# A nanobody against the UPF0235 protein ENI68_04025

The surface we are looking at belongs to ENI68_04025, a UPF0235 protein from Gammaproteobacteria. Its strands present aromatic and aliphatic side chains beside a lysine and an arginine, while loops from near both ends of the chain complete the patch our nanobody covers.

Here is the target: MTGATFYYWQGKTLVLRLHVQPRASRDEFCGLYGDSLKVRITAPPADGKANRHLRKYLATVFQVPTSRVNLLRGASSRSKQFTIENPRQLPGAIQPPNLKPRA

And here is the starting binder: QVQLVESGGGMVQPGGSLRLSCAASGFTFSKYDMSWVRRAPGKGPEWVSTIEYDNGEKNYADSVKGRFTISRDNAKNTLYLQMNSLKPEDTALYYCAALIPSKIYFHWGQGTQVTVSS

Predicted complex (target, then binder):
């Protein structure tokens, strides 16, 4: 499987498309939703709380400091994109980057 | 051991119908969202549909809305996809998929081929 529906790489930076369900009973990745990975989080949707909660959750999943997890798009939307710089752990559905030299 | 086994594929004419099944074992089926994904020749994976475990909510790709119906039978550990009004562009290898058991590792079956041609 060479194409991916919910992520792509920019060098060593993973760009992850998420569909976010807030106010869930627990934090969990759920499955595919369109071109996104659905994620449930316990945080409420308001005032950036969901975004801060997601940064911490993703940092734990990909085993990086929170400073390496950044919101790229979707600050006030359930459809969000996050970047994860140089993740140290990849979920089984995510293939490592193609690290070909750049000219 | 987690296993997902798809079946029910075949050859049909445009406008025809097929019902796909996915037999699941090795995990508590009722606790997981389940999805159908397809891969047409020479293309990457395309999400088709998802059914949520906790509320039964069903979601579909725009290309299949109104034609395909996802369902599940938790007593039989089986996921279904009823496909009606089939088109040549629905030709693909169809997989059932779930994020199990770690919640970050996708499992896929071997796929079942659907071919729609006149």
């Amino acid at each position: 499987m060479t194409g991916a529906t919910f992520y792509y790489w920019q060098g060593k930076t993973l760009v992850l498309r998420l569909h976010v369900q807030p106010r869930a009973s627990r934090d969990e990745f759920c499955g595919l939703y369109g071109d996104s990975l659905k994620v449930r989080i316990t945080a409420p949707p308001a005032d950036g709380k969901a975004n801060r909660h997601l940064r911490k959750y993703l940092a734990t999943v990909f085993q990086v400091p929170t400073s390496r997890v950044n919101l790229l798009r979707g600050a006030s939307s359930r459809s969000k994109q996050f970047t994860i710089e140089n993740p140290r752990q990849l979920p089984g559905a995510i293939q490592p980057p193609n690290l070909k030299p750049r000219a | 051991q987690v296993q997902l086994v798809e079946s029910g594929g075949g050859m049909v004419q445009p406008g025809g119908s097929l019902r796909l099944s996915c037999a699941a074992s090795g995990f508590t089926f009722s606790k997981y969202d389940m999805s159908w994904v397809r891969r047409a020749p020479g293309k990457g994976p395309e999400w088709v549909s998802t059914i949520e475990y906790d509320n039964g909510e069903k979601n579909y790709a725009d290309s299949v809305k109104g034609r395909f119906t996802i369902s599940r039978d938790n007593a039989k550990n089986t996921l279904y996809l009823q496909m009606n009004s089939l088109k040549p562009e629905d030709t693909a290898l169809y997989y059932c998929a779930a994020l199990i058991p770690s919640k970050i590792y996708f499992h896929w079956g071997q796929g079942t081929q659907v071919t729609v041609s006149s």

Every structure and every effect on binding here is a model's prediction, not a measurement. Numbering runs sequentially along each chain, without an antibody scheme.

The binder's CDR1 and CDR2 meet the target's Lys38 and Arg40, its framework touches the target's Met1 and Leu32 to Gly34, and CDR3 spans the target's Phe29 and the loop around Gly92. We compare each variant with the parent, meaning the best design so far.

## CDR3 and the contacts around Arg40

We begin in CDR3 with Lys103Phe, replacing a lysine that has no stable contact with the target. Computed binding is about the same, so the parent stays. The phenylalanine reaches the target's Phe29 and Val61 and makes a backbone hydrogen bond to Gly92. However, the binder's Ile104 loses Val61, so we may simply be trading contacts.

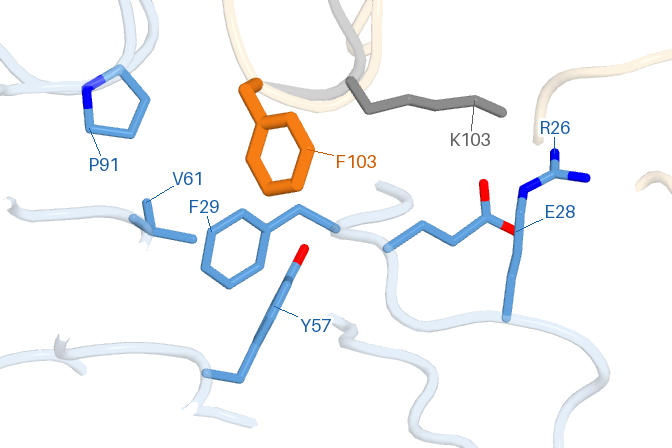
Lys103Phe near the target's Phe29, Val61 and Pro91, with the old side chain gray, the new one orange and target residues blue. In every panel, a dashed line is a polar contact in that particular model; the text goes by what most predictions agree on, which may be fewer bonds.

Asp33Pro changes a CDR1 aspartate that rests against the target's Cys30 and forms a salt bridge with Arg40. This variant scores below the parent, and the model cannot place it reliably. Proline removes the charge and constrains the backbone, and either could matter.

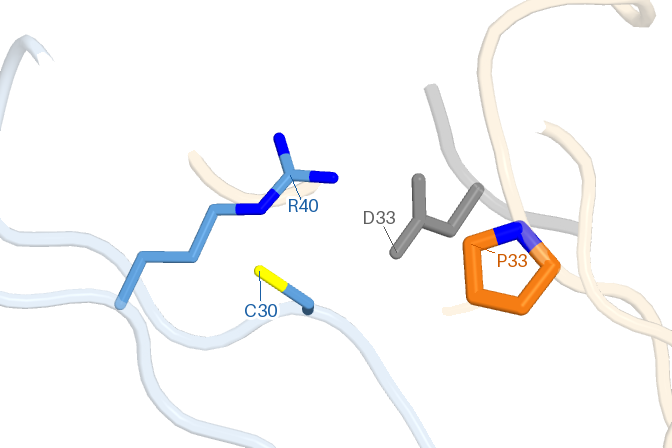
Asp33Pro with the target's Cys30 and Arg40.

Now take Asn59Ser/Ile104Leu. In CDR2, Asn59 touches the target's Tyr33; in CDR3, Ile104 touches the target's Phe29, Val61 and Pro91 and bonds to the Gly92 backbone. The pair scores level with the parent. Serine still meets Tyr33, while leucine keeps Pro91 and makes backbone bonds to Gly92 and Ala93, perhaps enough to offset losing Phe29 and Val61.

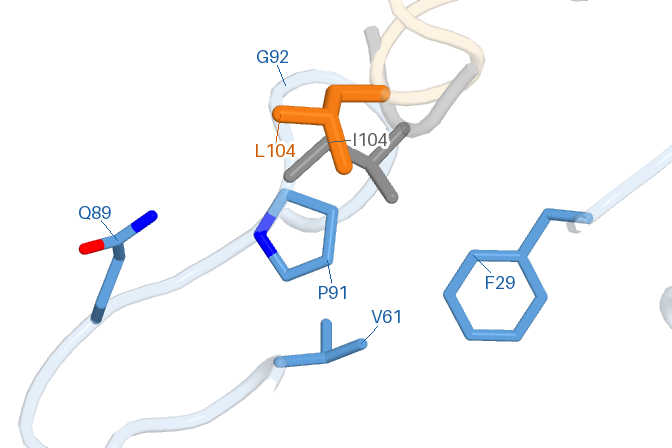
Ile104Leu with the target's Phe29, Val61, Pro91 and Gly92.

Phe106Val replaces a CDR3 ring that sits among the target's Phe6, Gly31, Leu32, Leu37 and Ala93. The edit is expected to hurt. The model settles on no dependable arrangement, but valine is plausibly too small to fill this largely nonpolar site.

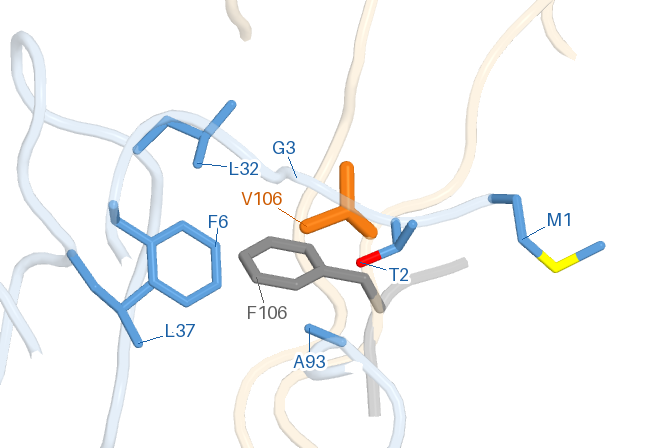
Phe106Val with target residues including Phe6, Leu32, Leu37 and Ala93.

What about Phe106Thr, removing the same ring from the same neighbors? Computed binding goes down sharply, and the pose is again uncertain. Threonine is about valine's size, so the larger penalty may come from bringing a hydroxyl into greasy surroundings.

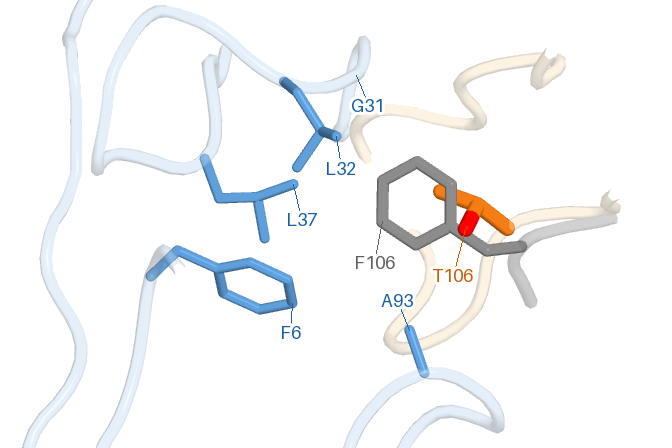
Phe106Thr laid onto the parent's pose, with the target's Phe6, Gly31, Leu32, Leu37 and Ala93.

Tyr53Glu/Ile104Lys puts charges in place of the CDR2 tyrosine lying against the target's Arg40 and the isoleucine beside its Phe29, Val61 and Pro91. By the model, binding is about as likely as before. Glutamate only grazes Arg40, lysine only grazes the target's Gly92, and the binder's Asp33 loses its salt bridge. These thinner contacts do not explain the unchanged result.

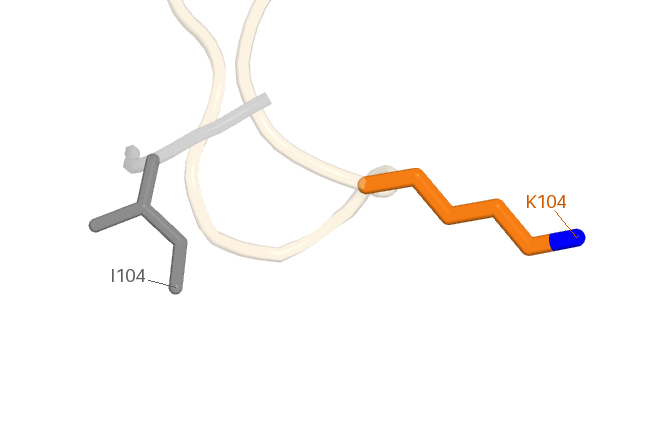
Ile104Lys, with the parent laid onto the new pose and no target residue near enough to draw.

## CDR2 and the CDR3 contacts near Pro91

Still working from the starting design, we come to Glu52Asp, which shortens a CDR2 acid paired with the target's Lys38. It scores far above the parent and takes its place. Aspartate keeps the salt bridge, while the binder's Asn59 gains a hydrogen bond to the target's Tyr33 and the binder's Lys103 gains a backbone bond to Gly92. The shorter acid may let this particular parent settle better across the site.

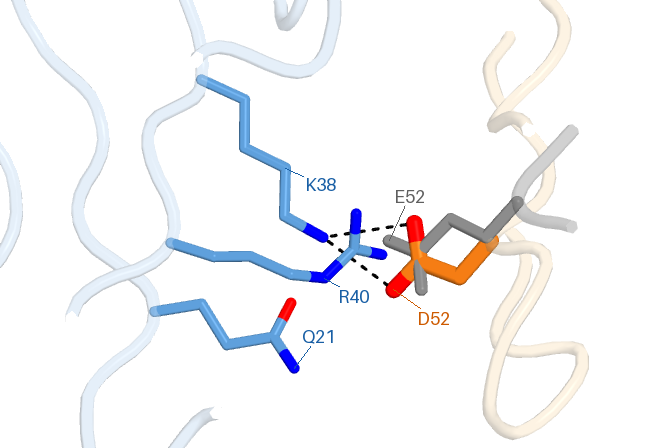
Glu52Asp with the target's Gln21, Lys38 and Arg40.

Asn55Gly/Ile104Met changes a CDR2 asparagine with no lasting target contact, along with the isoleucine that now touches the target's Phe29 and Pro91. Computed binding goes up, and we carry both edits forward. Glycine makes no steady contact either; methionine keeps Pro91 and the backbone bonds to Gly92 and Ala93. Elsewhere, the binder's Asp33 gains a salt bridge to Lys38 and its Asp52 gains one to Arg40. That pairing may contribute, but we cannot credit either edit alone.

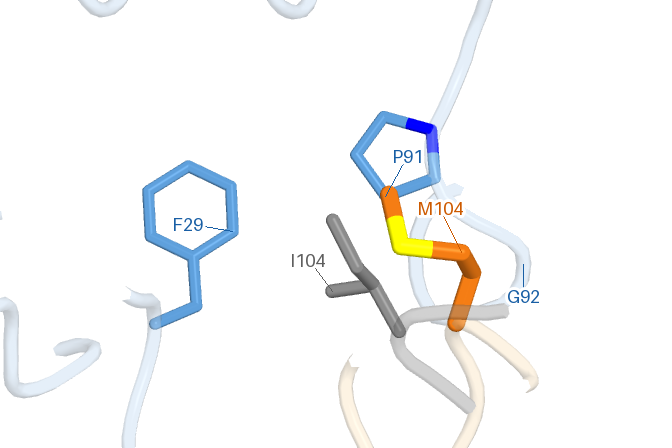
Ile104Met with the target's Phe29, Pro91 and Gly92.

With Asn59His, we replace an amide that both leans on the target's Tyr33 and hydrogen-bonds to it. The prediction hardly moves. Histidine makes both interactions too, which probably explains the tie, and asparagine stays.

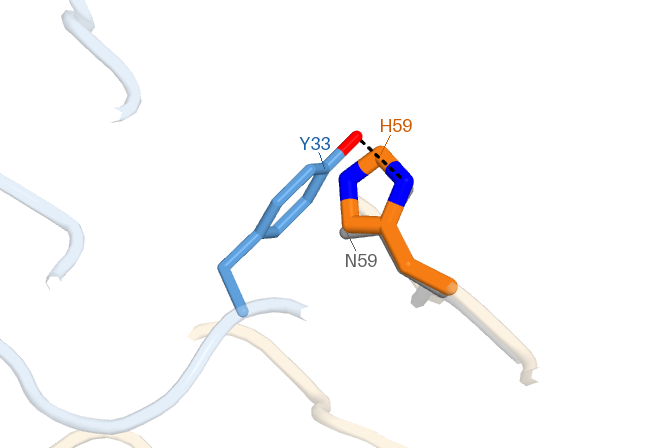
Asn59His beside the target's Tyr33.

Pro101Ile/Met104Ile alters two CDR3 residues: a proline that brushes the target's Glu28 and Phe29, and the methionine against its Pro91. This variant is expected to be a weaker binder. Ile101 finds no stable partner, and Ile104 keeps Pro91 and the Ala93 backbone bond but loses the bond to Gly92. The loop may sit less well, through either edit or both.

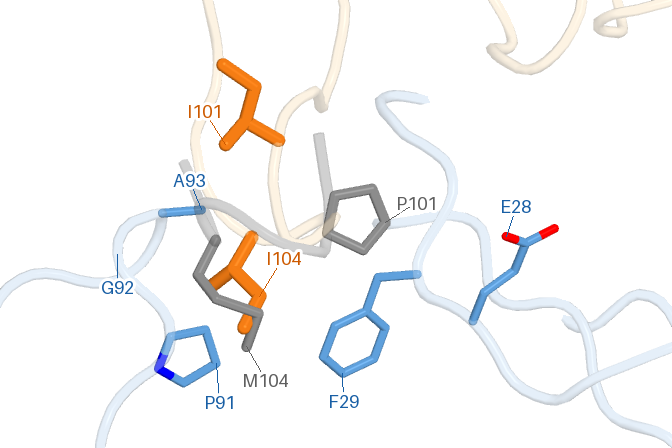
Pro101Ile/Met104Ile with the target's Glu28, Phe29, Pro91, Gly92 and Ala93.

Back in CDR2, Thr50Phe replaces a threonine that hydrogen-bonds to the backbone of the target's Leu32. It scores alongside the parent, which we keep. The ring lies against the target's Tyr33 and Lys38, and the binder's Ser35 and Trp47 take over bonding to Leu32. But the binder's Asp52 loses both salt bridges and its Asp33 loses Lys38, so gains and losses may cancel.

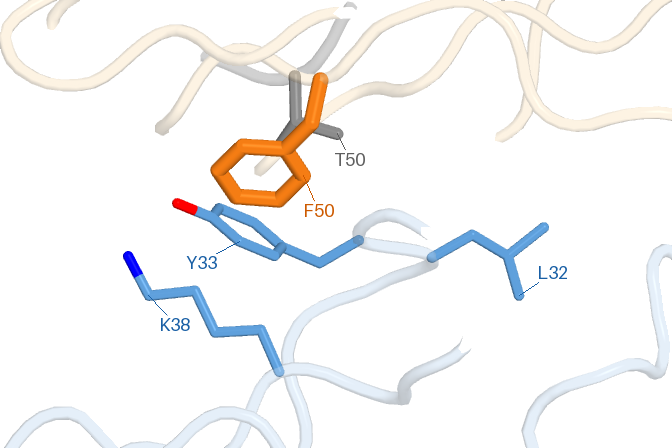
Thr50Phe with the target's Leu32, Tyr33 and Lys38.

## The basic patch and position 101 of CDR3

Consider Asp33Glu/Pro101Gly. The aspartate touches the target's Cys30 and bridges to Lys38 and Arg40, while the proline just skims Glu28 and Phe29. Together the edits leave computed binding about where it was, and the parent stands. Glutamate pairs with both basic residues, the binder's Asp52 loses both, and glycine holds no contact. The longer acid seems to compete with its neighbor.

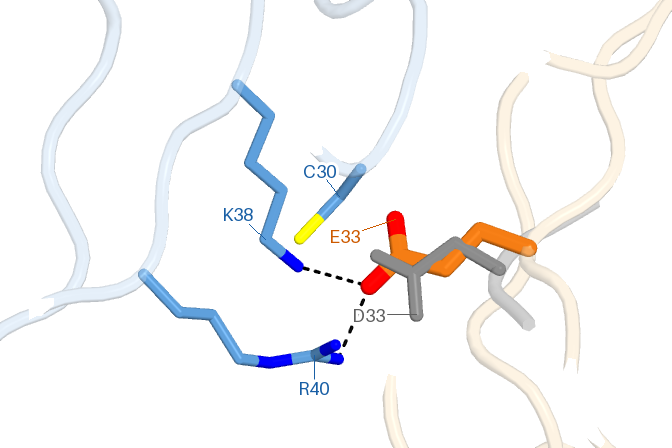
Asp33Glu with the target's Cys30, Lys38 and Arg40.

Now we take Pro101Gly alone, removing that same light touch on the target's Glu28 and Phe29. By the model, this variant is more likely to bind, and it becomes the parent. Glycine has no steady partner and the binder's Asp33 loses its bridge to Lys38, so contacts do not explain the gain. Perhaps a freer backbone suits CDR3. The comparison also suggests that Asp33Glu offsets this benefit when the two are combined.

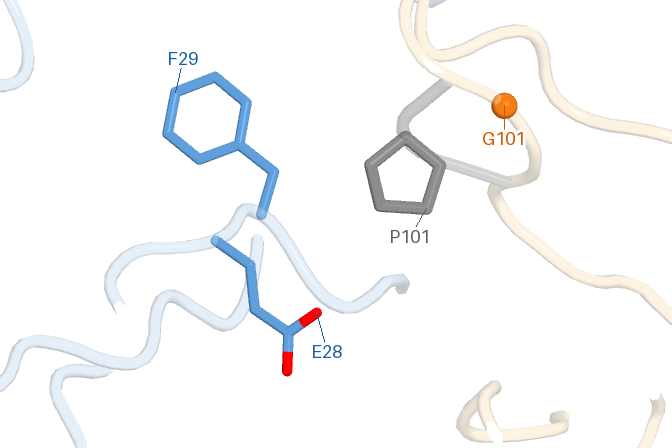
Pro101Gly with the target's Glu28 and Phe29.

Asp33Glu/Tyr53Val changes two partners of the target's Arg40: the aspartate that pairs with it while touching Cys30, and the tyrosine alongside it. Computed binding goes down. Glutamate again takes Lys38 and Arg40 from the binder's Asp52, and valine makes no lasting contact. Competition between the acids, loss of the ring, or both could be responsible.

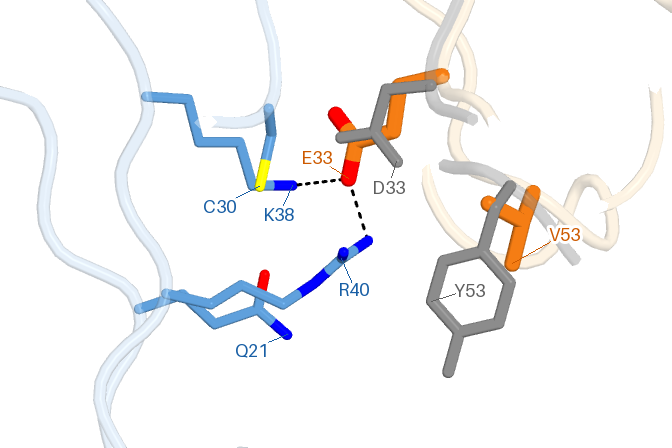
Asp33Glu/Tyr53Val with the target's Gln21, Cys30, Lys38 and Arg40.

In Asp52Glu/Tyr105Arg, we lengthen the acid bridging the target's Lys38 and Arg40 and replace a CDR3 tyrosine resting on its Gly92. The pair is expected neither to help nor to hurt. Glutamate keeps Lys38 and trades Arg40 for a hydrogen bond to the target's Gln21, while arginine still covers Gly92. The binder's Asp33 regains Lys38, possibly compensating.

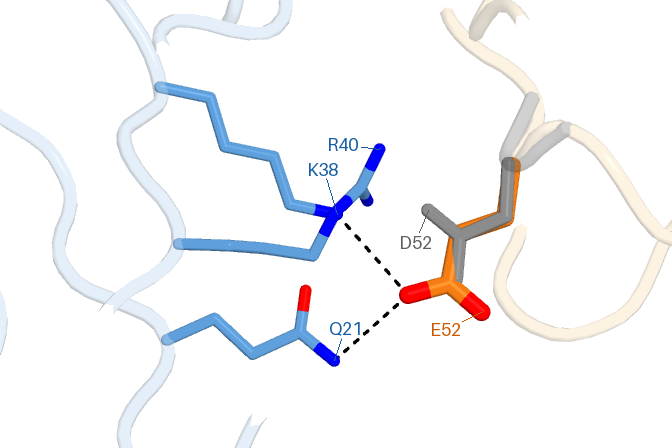
Asp52Glu with the target's Gln21, Lys38 and Arg40.

Asp33Trp puts a large neutral ring where the aspartate meets the target's Cys30 and Arg40. This one scores far below the parent. Tryptophan lies against Cys30, Lys38 and Arg40 but cannot form a salt bridge. On the binder, Asp52 loses Lys38, Tyr53 loses Arg40, and Asn59 loses its hydrogen bond to the target's Tyr33. Bulk probably compounds the missing charge by disturbing these neighbors.

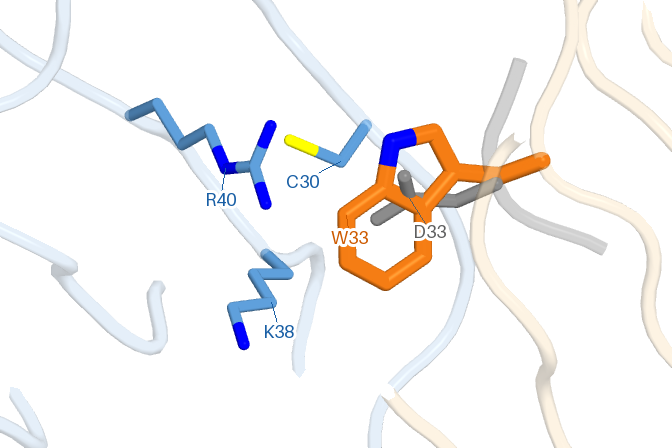
Asp33Trp with the target's Cys30, Lys38 and Arg40.

## Across the strands, from Tyr33 to Phe29

Asn59Ile/Met104Asn replaces the asparagine bonded to the target's Tyr33 and the methionine that, in this parent, touches Phe29 and Pro91. The model sees little difference. Isoleucine keeps contact with Tyr33, and the binder's Glu57 supplies the hydrogen bond instead. Asn104 loses Pro91 but retains Phe29 and the backbone bonds to Gly92 and Ala93, which may be why a polar side chain is tolerated.

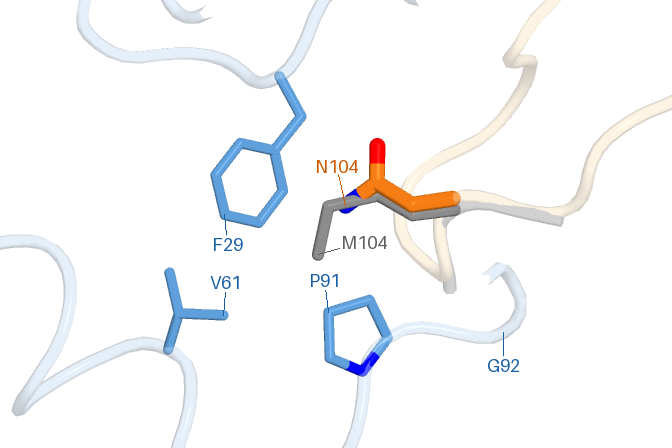
Met104Asn with the target's Phe29, Val61, Pro91 and Gly92.

Asp52Glu, on its own, restores the starting residue where aspartate bridges the target's Lys38 and Arg40. It scores about even with the parent, so aspartate stays. Glutamate again engages the target's Gln21 and Lys38, and the binder's Asp33 picks up Lys38. Aspartate's large earlier advantage therefore seems to depend on context, since binder positions 55, 101 and 104 now differ.

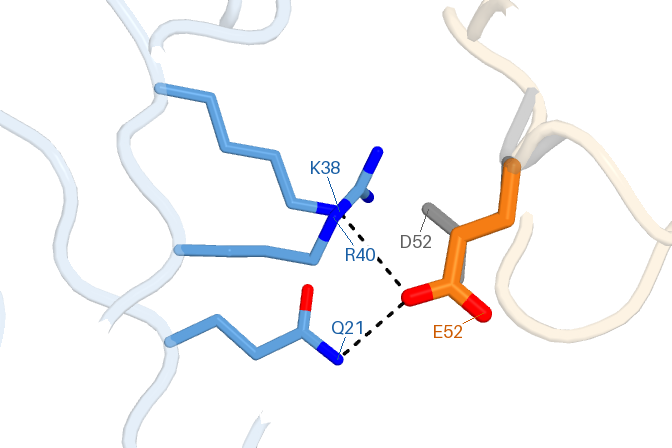
Asp52Glu beside the target's Gln21, Lys38 and Arg40.

Leu99Asp/Met104Trp changes the CDR3 leucine covering the target's Phe29, Cys30 and Gly31, together with the methionine against Phe29 and Pro91. The variant is expected to be a much weaker binder, and its placement is too uncertain to read contacts from. Burying an acid against nonpolar surface is probably costly, and tryptophan may crowd the loop, but we cannot separate the two.

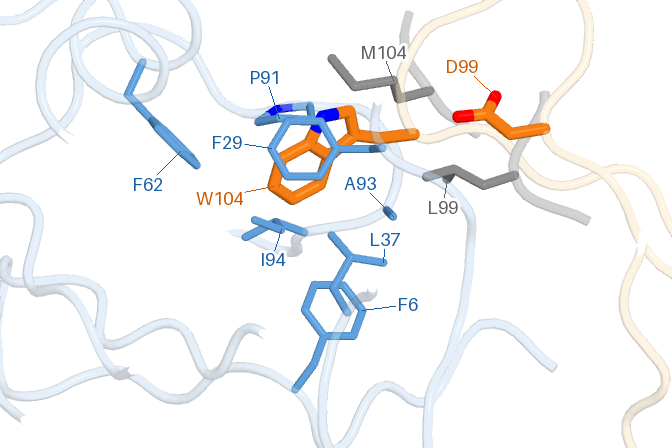
Leu99Asp/Met104Trp with target residues including Phe6, Phe29, Leu37 and Pro91.

## The whole interface

The best design carries Glu52Asp/Asn55Gly/Pro101Gly/Ile104Met, and its computed binding is far above that of the start, with a confidently modelled interface.

Here is its sequence: QVQLVESGGGMVQPGGSLRLSCAASGFTFSKYDMSWVRRAPGKGPEWVSTIDYDGGEKNYADSVKGRFTISRDNAKNTLYLQMNSLKPEDTALYYCAALIGSKMYFHWGQGTQVTVSS

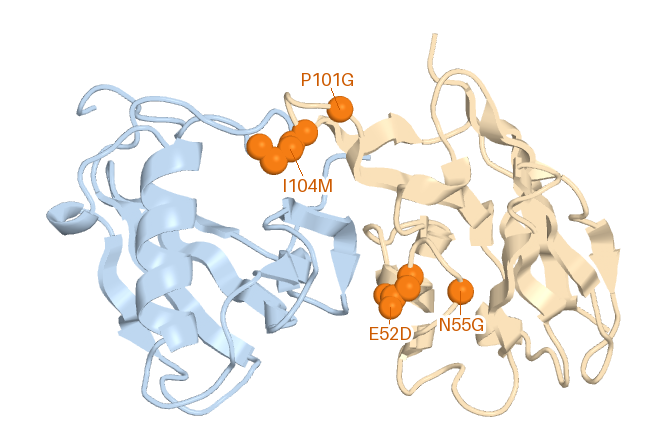
The whole complex, with the target pale blue, the binder pale orange and side chains that differ from the start as orange spheres.

So what does this target want? At its nonpolar site around Phe6 and Leu32, the predictions favor a large hydrophobic ring at binder position 106, where phenylalanine outscores both smaller replacements. They also support keeping the binder's Leu99 over the target's Phe29 to Gly31, although that evidence comes from a paired edit.

Facing the target's Lys38 and Arg40, they favor acids at binder positions 33 and 52. Aspartate is preferred at 33, while at 52 it either far outscores glutamate or ties with it, depending on the parent.

Along the target's Gly92 and Ala93, the favored design pairs backbone with backbone, and binder position 104 accepts varied side chains. Glycine is favored at binder position 101, as is Gly55 together with Met104, although neither glycine holds the target directly. Binder positions 50, 59, 103 and 105 tolerate the replacements we have seen, and added contacts alone need not raise computed binding.

What the predictions advise against in the binder is a small side chain at 106, especially a polar one, proline or tryptophan at 33, and an acid at 99 combined with tryptophan at 104.